# Mutating a minibinder against a DUF6626 family protein

The target was a DUF6626 family protein from Alteromonadales.

Target sequence: MQLQDVYAQLKSMNLCKSKYQFSSEFLGMSKGYYSSVVLTRNDKPSICVLSILEYTLKVLASANNGSKNMIAFGSQNKLLWLAEQVRFLIDENCRSRKRKVYSF

Starting binder sequence: SYRERLERRLRRAARRFLRASRGGRERALREFRDALMLLMFNMAESDRAFEEYGRAAKTIIAAAREARTRRQKRSVLREARRELRAIRRRNQ

In silico complex, binder last:
Amino acid sequence: MQLQDVYAQLKSMNLCKSKYQFSSEFLGMSKGYYSSVVLTRNDKPSICVLSILEYTLKVLASANNGSKNMIAFGSQNKLLWLAEQVRFLIDENCRSRKRKVYSF
Amino acid sequence: SYRERLERRLRRAARRFLRASRGGRERALREFRDALMLLMFNMAESDRAFEEYGRAAKTIIAAAREARTRRQKRSVLREARRELRAIRRRNQ
């Protein structure tokens, strides 16, 4: 699972229309962040960016809970599942950072 | 399309799962799980479908974890293809 999988799923659900929207509304970064930093430079997002994404997905899932005007069936469960995958990415980054924080 | 990319990803992951040595088995299983889950959830058009496909995927992944021989791995992959065909017919 990569960040690109999350973007593609959100786009297929019509919850995200562009890379600019993904950067600003889901990642909390400048509108060019996803395309230039993630896609072009292939830099891994920080734990901070991933945490904002996880939070935003959970907020969206809660906003659709019990809504009479649900845009797409399954959106709440899909959003919670995506947030769980983002949590796994955060955990993987934490394990990698612990290895690199070795001072000696 | 995005779904076609997911289908190609699953075919690659299935091939790697079938061929994986003991040293590569865990990674191949993880890649197969991710590819299957992404495709089946992309195909789900309701909360009910999402739950049903999630249970089916969990069953297939559990069988994949228990598969030791090439014959057993082929049986798991056959079951996965059968489930995907059933989902496609339901969505028509």

All structures and binding outcomes described here are computer predictions, not measurements.

## Step 1: E51K

Swapped into the starting design, our first baseline, E51K left predicted binding about the same. The binder's Glu51, on helix 3, only grazed target Asn77, and lysine did likewise, so the reversed charge probably lay too far out to matter. Binder Asp47 lost its hydrogen bond to the backbone of target Gly74 at no evident cost. The baseline was unchanged.

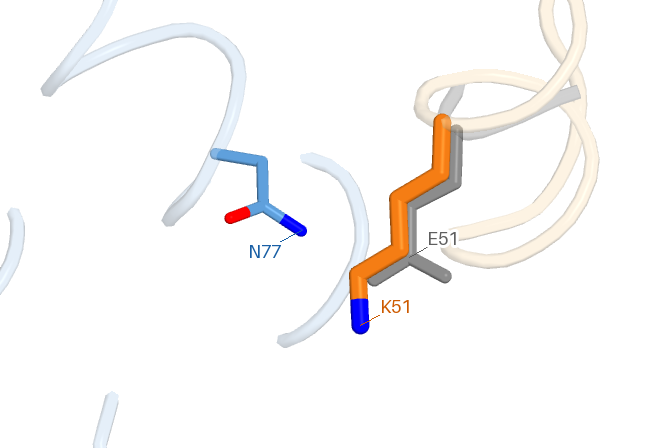
E51K beside target Asn77, with the old side chain in gray, the new one in orange and the target's residues in blue. In every panel, a dashed line is a polar contact in that particular model; the text goes by what most predictions agree on, which may be fewer bonds.

## Step 2: M37R/F41W

Per the model, M37R/F41W probably lowered affinity for the target. The binder's Met37 and Phe41, a turn apart on helix 2, had both rested against target Trp81, and the backbone of Phe41 had hydrogen-bonded to target Lys78. The variant could not be placed reliably, so its contacts were unknown. A new charge or a larger ring might have disturbed this packing, but the step did not separate them. Neither was kept.

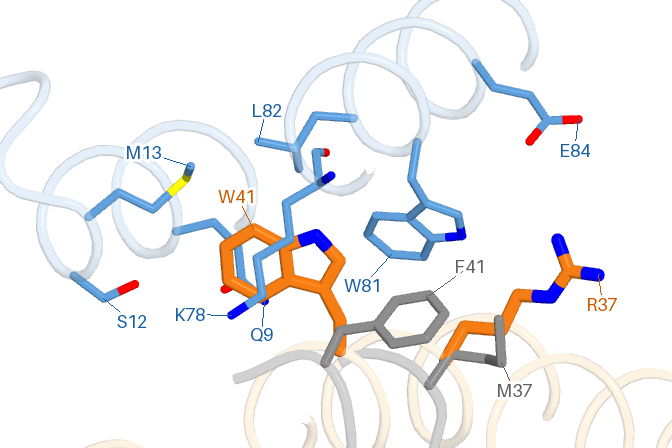
M37R/F41W with target Gln9, Ser12, Met13, Lys78, Trp81, Leu82 and Glu84.

## Step 3: D34V/L38M

Once D34V/L38M was in the sequence, predicted affinity was far lower, and no convincing complex emerged. On binder helix 2, Asp34 had hydrogen-bonded to the backbone of target Met1, while Leu38 had packed against target Met1, Asp5, Gln9 and Trp81. A valine side chain cannot make that hydrogen bond, and methionine is longer and more flexible than leucine. Either could have contributed, and the pair was dropped.

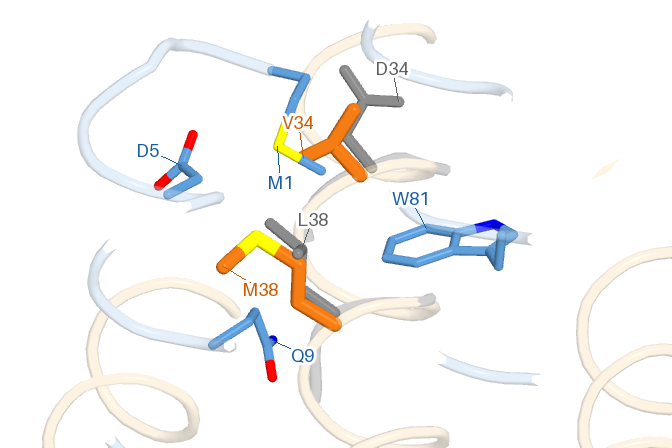
D34V/L38M with target Met1, Asp5, Gln9 and Trp81.

## Step 4: M37Q/L84V

Relative to the baseline, M37Q/L84V made the design a better predicted binder. Its Gln37 lay against target Trp81 as methionine had, while binder position 84, on helix 4, made no lasting target contact as either leucine or valine. Glutamine has roughly the reach of methionine, with a polar tip that could suit a partly exposed site. Still, the contacts did not explain the gain or assign it to either mutation. Both entered the baseline.

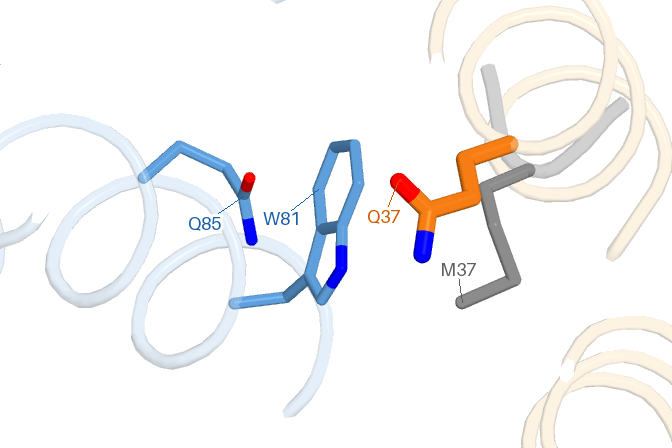
M37Q with target Trp81 and Gln85.

## Step 5: A44V

A44V probably left the binder holding the target less tightly. Its Ala44, in the loop between helices 2 and 3, had hydrogen-bonded through its backbone to target Lys78. Valine kept that bond and added packing against the lysine, but binder Asp47 came away from target Phe73, and binder Phe50 from Lys78. I would infer that the branched side chain gained its contact at its neighbors' expense. Alanine stayed.

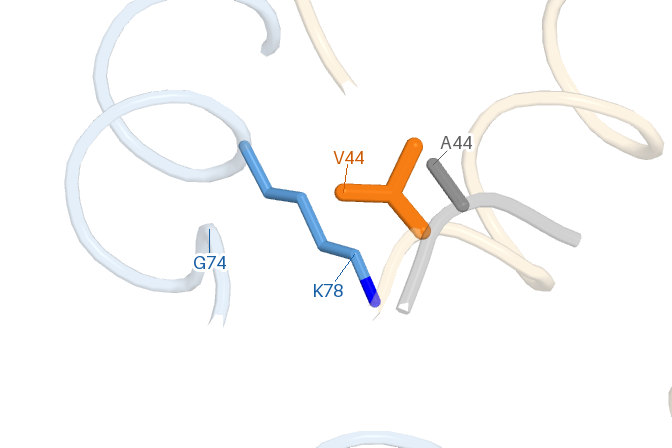
A44V with target Gly74 and Lys78.

## Step 6: A44V/E45Q

A44V/E45Q in the binder weakened computed binding. This time Val44 only brushed target Lys78, without the backbone hydrogen bond, and binder Tyr2 on helix 1 lost its packing against target Gln9. The adjacent loop residue, at position 45, made no sustained target contact as glutamate or glutamine. Removing its charge did not rescue the valine variant, and the baseline stood.

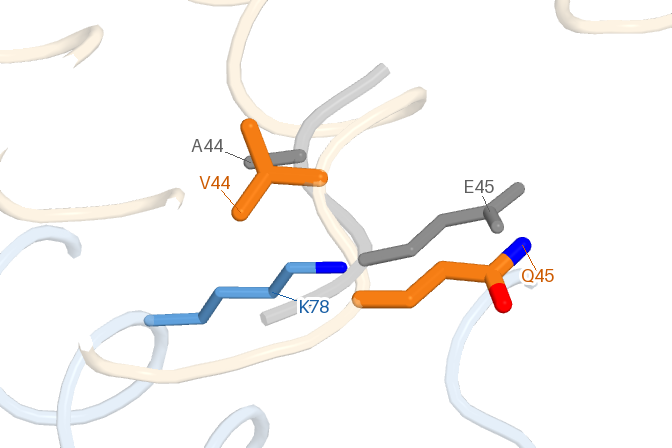
A44V/E45Q with target Lys78.

## Step 7: R9W/N42S

Introduced into the baseline, R9W/N42S severely impaired predicted binding and left no trustworthy pose. The binder's Arg9, on helix 1, had formed a salt bridge with target Asp5, which tryptophan cannot reproduce. Its Asn42, on helix 2, had lightly touched target Gln9, Ser12 and Lys78, and serine has less reach. The salt bridge was the more obvious suspect, though the step did not isolate it. Both mutations were discarded.

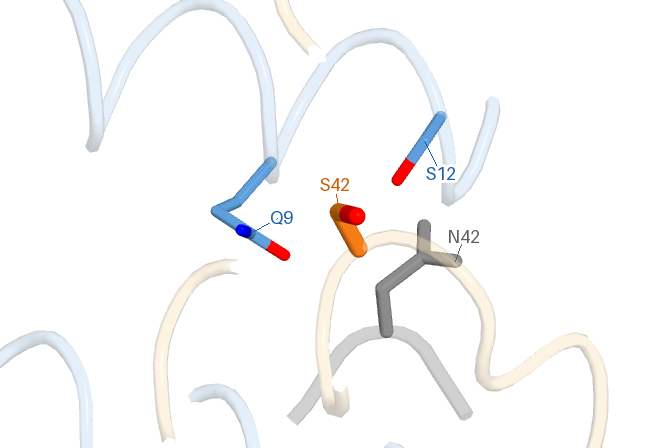
N42S with target Gln9 and Ser12.

## Step 8: D34V/F50Q

According to the model, D34V/F50Q probably lowered affinity a great deal, and the binder's placement was again uncertain. Its Phe50, on helix 3, had packed against target Asn77, Lys78 and Trp81, and glutamine offers much less nonpolar surface than that ring. Valine at binder position 34 again removed the group that had bonded to target Met1. Both D34V variants had now fared very poorly, which cast suspicion on it, but each carried a second interface mutation. The baseline was retained.

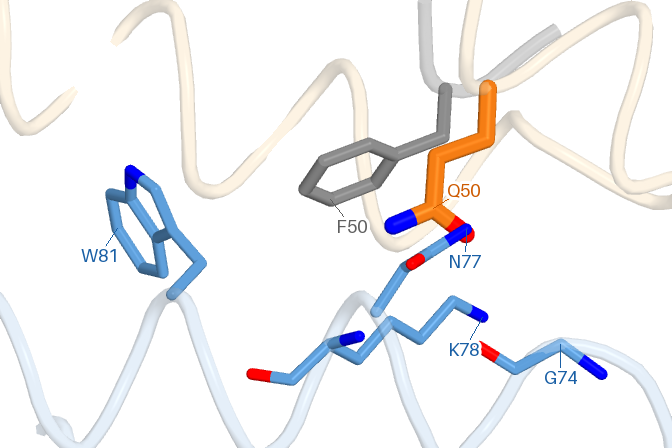
F50Q with target Gly74, Asn77, Lys78 and Trp81.

## Step 9: E45Q

With E45Q alone in the sequence, expected affinity was lower. Neither side chain at this binder loop position engaged the target consistently. Binder Asp47 lost its hydrogen bond to target Gly74, but that had also happened without penalty in step 1, so the contacts offered no clear explanation. The negative charge may have mattered at longer range or helped shape the loop. Glu45 remained.

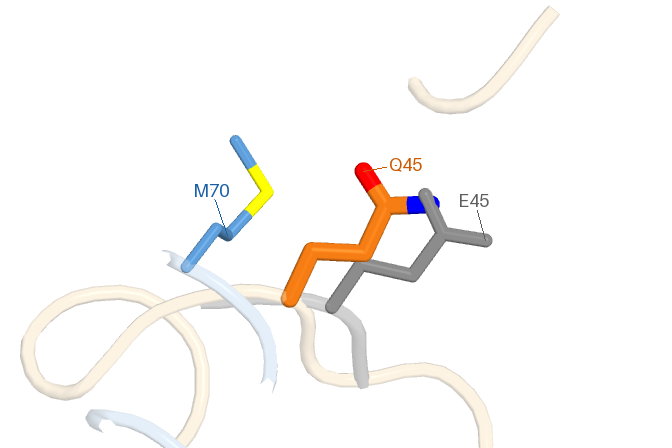
E45Q with target Met70.

## Step 10: S21G/G54Q

Compared with the baseline, S21G/G54Q gave a better predicted binder. Its loop position 21 had no persistent target contact before or after. On binder helix 3, Gln54 just reached target Trp81, which glycine had not, while Asp47 lost its contacts with target Phe73 and Gly74. Glutamine favors a helix more than glycine does and may have steadied this one, but the contacts hardly accounted for the gain, and neither mutation was tested alone. Both were carried forward.

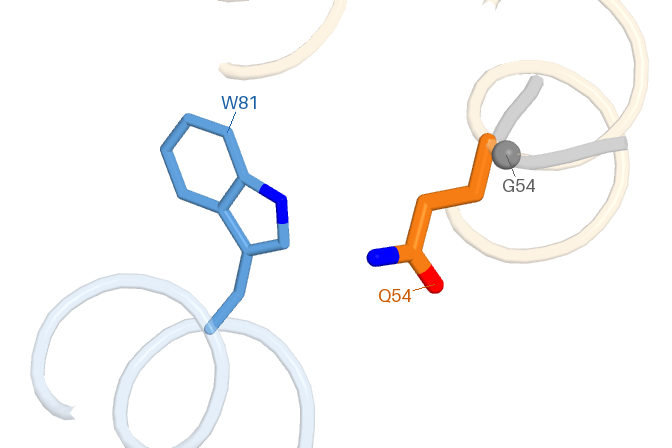
G54Q with target Trp81.

## Step 11: Y53F

Y53F probably left the binder gripping the target more tightly. Its Tyr53, on helix 3, had made no stable target contact, whereas phenylalanine packed against target Trp81. Binder Asn42 also gained a hydrogen bond to target Gln9. The mutation removed only a hydroxyl, a group that is costly to bury without a partner, and this plausibly let the ring settle against the tryptophan. Here the gain belonged to a single mutation, and Y53F joined the baseline.

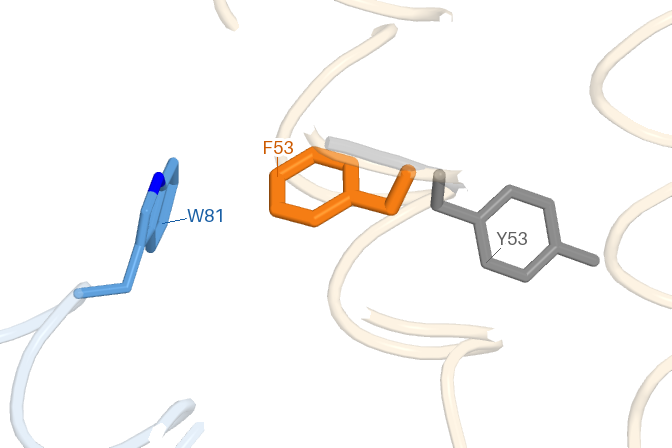
Y53F with target Trp81.

## Step 12: R9N/F41Y

R9N/F41Y in the binder greatly weakened modelled binding. The short, neutral Asn9 lost the salt bridge to target Asp5. In the baseline, binder Phe41 nestled among target Gln9, Met13, Lys78, Trp81 and Leu82; tyrosine kept only the Trp81 packing and the backbone bond to Lys78. Its hydroxyl may have been unwelcome in that largely nonpolar site.

Elsewhere, binder Tyr2 traded packing on target Gln9 and Ser12 for a hydrogen bond to Asp5, and binder Asp34 lost its bond to target Met1. Binder Asp47 gained contact with target Gly74. The blame could not be divided between the mutations, and neither was adopted.

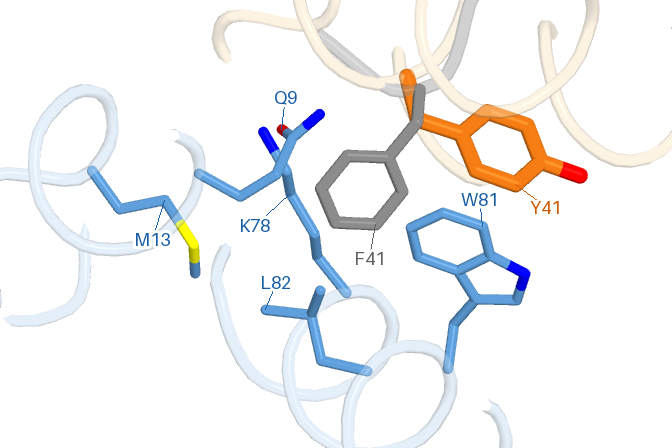
F41Y with target Gln9, Met13, Lys78, Trp81 and Leu82.

## Step 13: R9Q/F50R

Placed in the baseline, R9Q/F50R sharply impaired predicted binding, and no dependable binding mode was found. Glutamine at binder position 9 lacked the charge to pair with target Asp5. Arginine at position 50 replaced the ring that had lain against target Asn77, Lys78 and Trp81, and would have brought a positive charge near that lysine. Either was a plausible cause, and the baseline held.

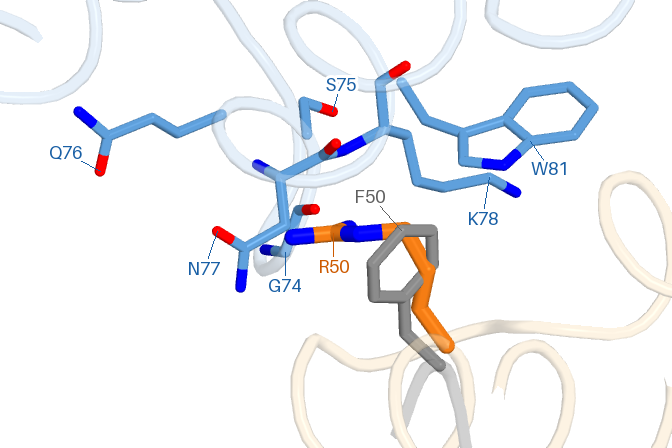
F50R, with the variant laid onto the earlier design's pose, beside target Gly74, Ser75, Gln76, Asn77, Lys78 and Trp81.

## Step 14: F41G/S46G

By the model's account, F41G/S46G probably reduced affinity substantially. Binder Gly41 kept the backbone bond to target Lys78 but lost all of the ring's packing. In the binder's loop, position 46 merely went from skimming target Phe73 to skimming Gly74. Binder Asn42 lost its hydrogen bonds to target Gln9 and Ser12, and Tyr2 its packing on Gln9. New contacts from binder Asp47 to target Asn77 and binder Gln54 to target Trp81 did not compensate. The missing ring seemed the likelier cause, although glycine could also have loosened the loop. The pair was set aside.

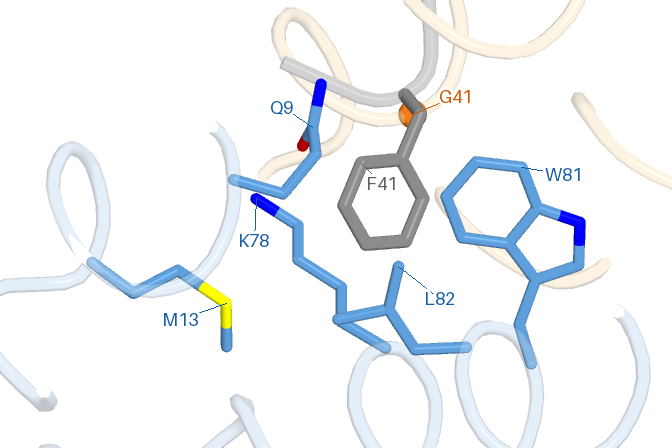
F41G with target Gln9, Met13, Lys78, Trp81 and Leu82.

## Step 15: Q37W/A44Y

Once Q37W/A44Y was present, computed affinity was much lower. Binder Trp37 still lay against target Trp81, but binder Phe53 no longer did. Binder Tyr44 lost the backbone bond to target Lys78 and made only glancing contact with it and Gly74, while binder Asn42 lost its bonds to target Gln9 and Ser12. The added bulk may have crowded the interface. That would agree with the valine result at position 44, though Trp37 could have shared the blame. Neither was retained.

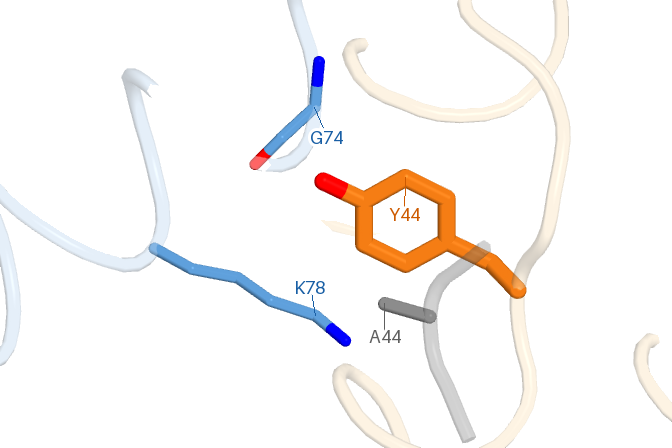
A44Y with target Gly74 and Lys78.

## Step 16: S46R

Relative to the baseline, S46R made an essentially equivalent predicted binder. Its Ser46 had been at the fringe of target Phe73, and arginine found no regular partner. This loop position presumably had enough exposure to solvent to accommodate a long, charged side chain. Serine stayed in the baseline.

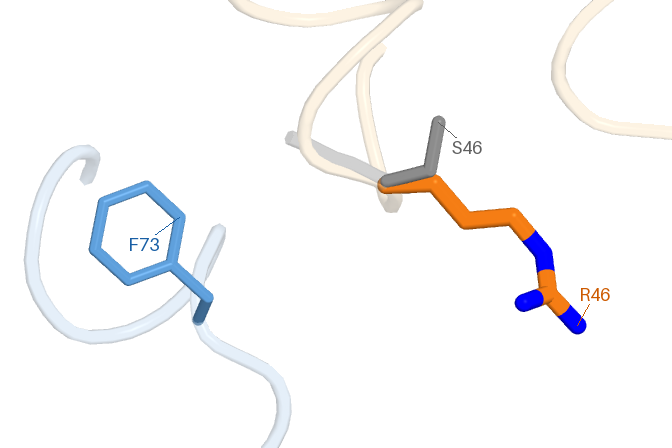
S46R with target Phe73.

## Step 17: R9K/L38Q

R9K/L38Q probably left the binder holding the target about as tightly. Its Lys9 kept the positive charge but only grazed target Asp5, without the salt bridge. Binder Gln38 gave up leucine's packing on target Gln9, kept the backbone bond to it and the packing on Met1 and Asp5, and added a hydrogen bond to Asp5. Binder Asp34 also came close to the like charge of Asp5. The new hydrogen bond may have offset these drawbacks, or a positive charge near Asp5 may have been enough. The baseline did not change.

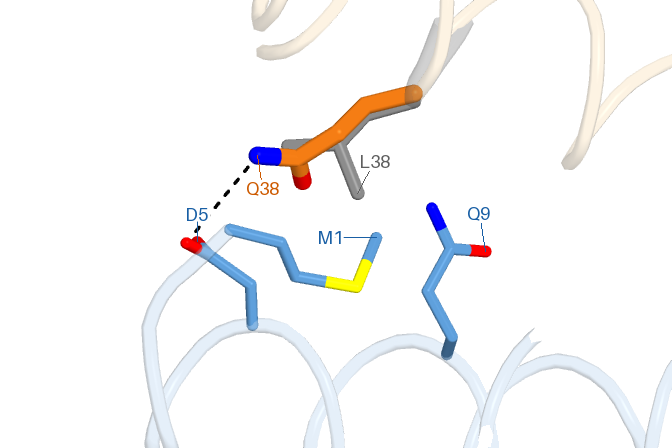
L38Q with target Met1, Asp5 and Gln9.

## The final design

The best design was the baseline from step 11, carrying S21G/M37Q/Y53F/G54Q/L84V. It was predicted to bind far better than the starting design, with a confidently modelled interface.

Final binder sequence: SYRERLERRLRRAARRFLRAGRGGRERALREFRDALQLLMFNMAESDRAFEEFQRAAKTIIAAAREARTRRQKRSVLREARREVRAIRRRNQ

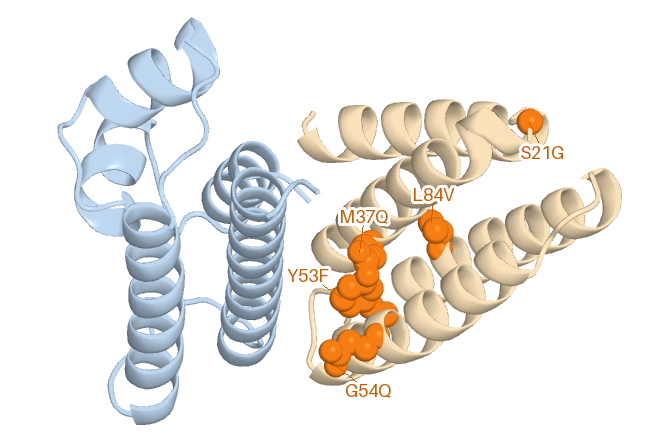
The whole final complex, with the target in pale blue, the binder in pale orange and the side chains that differ from the start as orange spheres.

## What this target wants from a binder

The predictions favored close packing around target Trp81, supplied by the binder's Gln37, Phe41, Phe50 and Phe53. Phe41 also reached target Gln9, Met13, Lys78 and Leu82, and Phe50 covered Asn77 and Lys78. The clearest evidence was for phenylalanine over tyrosine at position 53. Every variant replacing Phe41 or Phe50 fared worse, although always with a second mutation. At position 37, glutamine was part of a predicted gain, while arginine and tryptophan appeared only in poorer pairs.

Along the target's N-terminal stretch, the predictions favored a positive residue at binder position 9 facing Asp5, and Asp34 bonding to the Met1 backbone, again on evidence from paired mutations. In the final model, binder Tyr2 packed against target Ala8, Gln9 and Ser12 and hydrogen-bonded to Gln9, while binder Asn42 bonded to Gln9 and Ser12. Binder Leu38 lay against target Met1, Asp5 and Gln9, and glutamine was tolerated there alongside Lys9.

In the binder's loop, the predictions favored a small Ala44, with its backbone bonded to target Lys78, and an acidic Glu45, whereas positions 46 and 51 accepted a positive charge. They argued against adding bulk at position 44, neutralizing positions 9, 34 or 45, and giving up the phenylalanines around Trp81.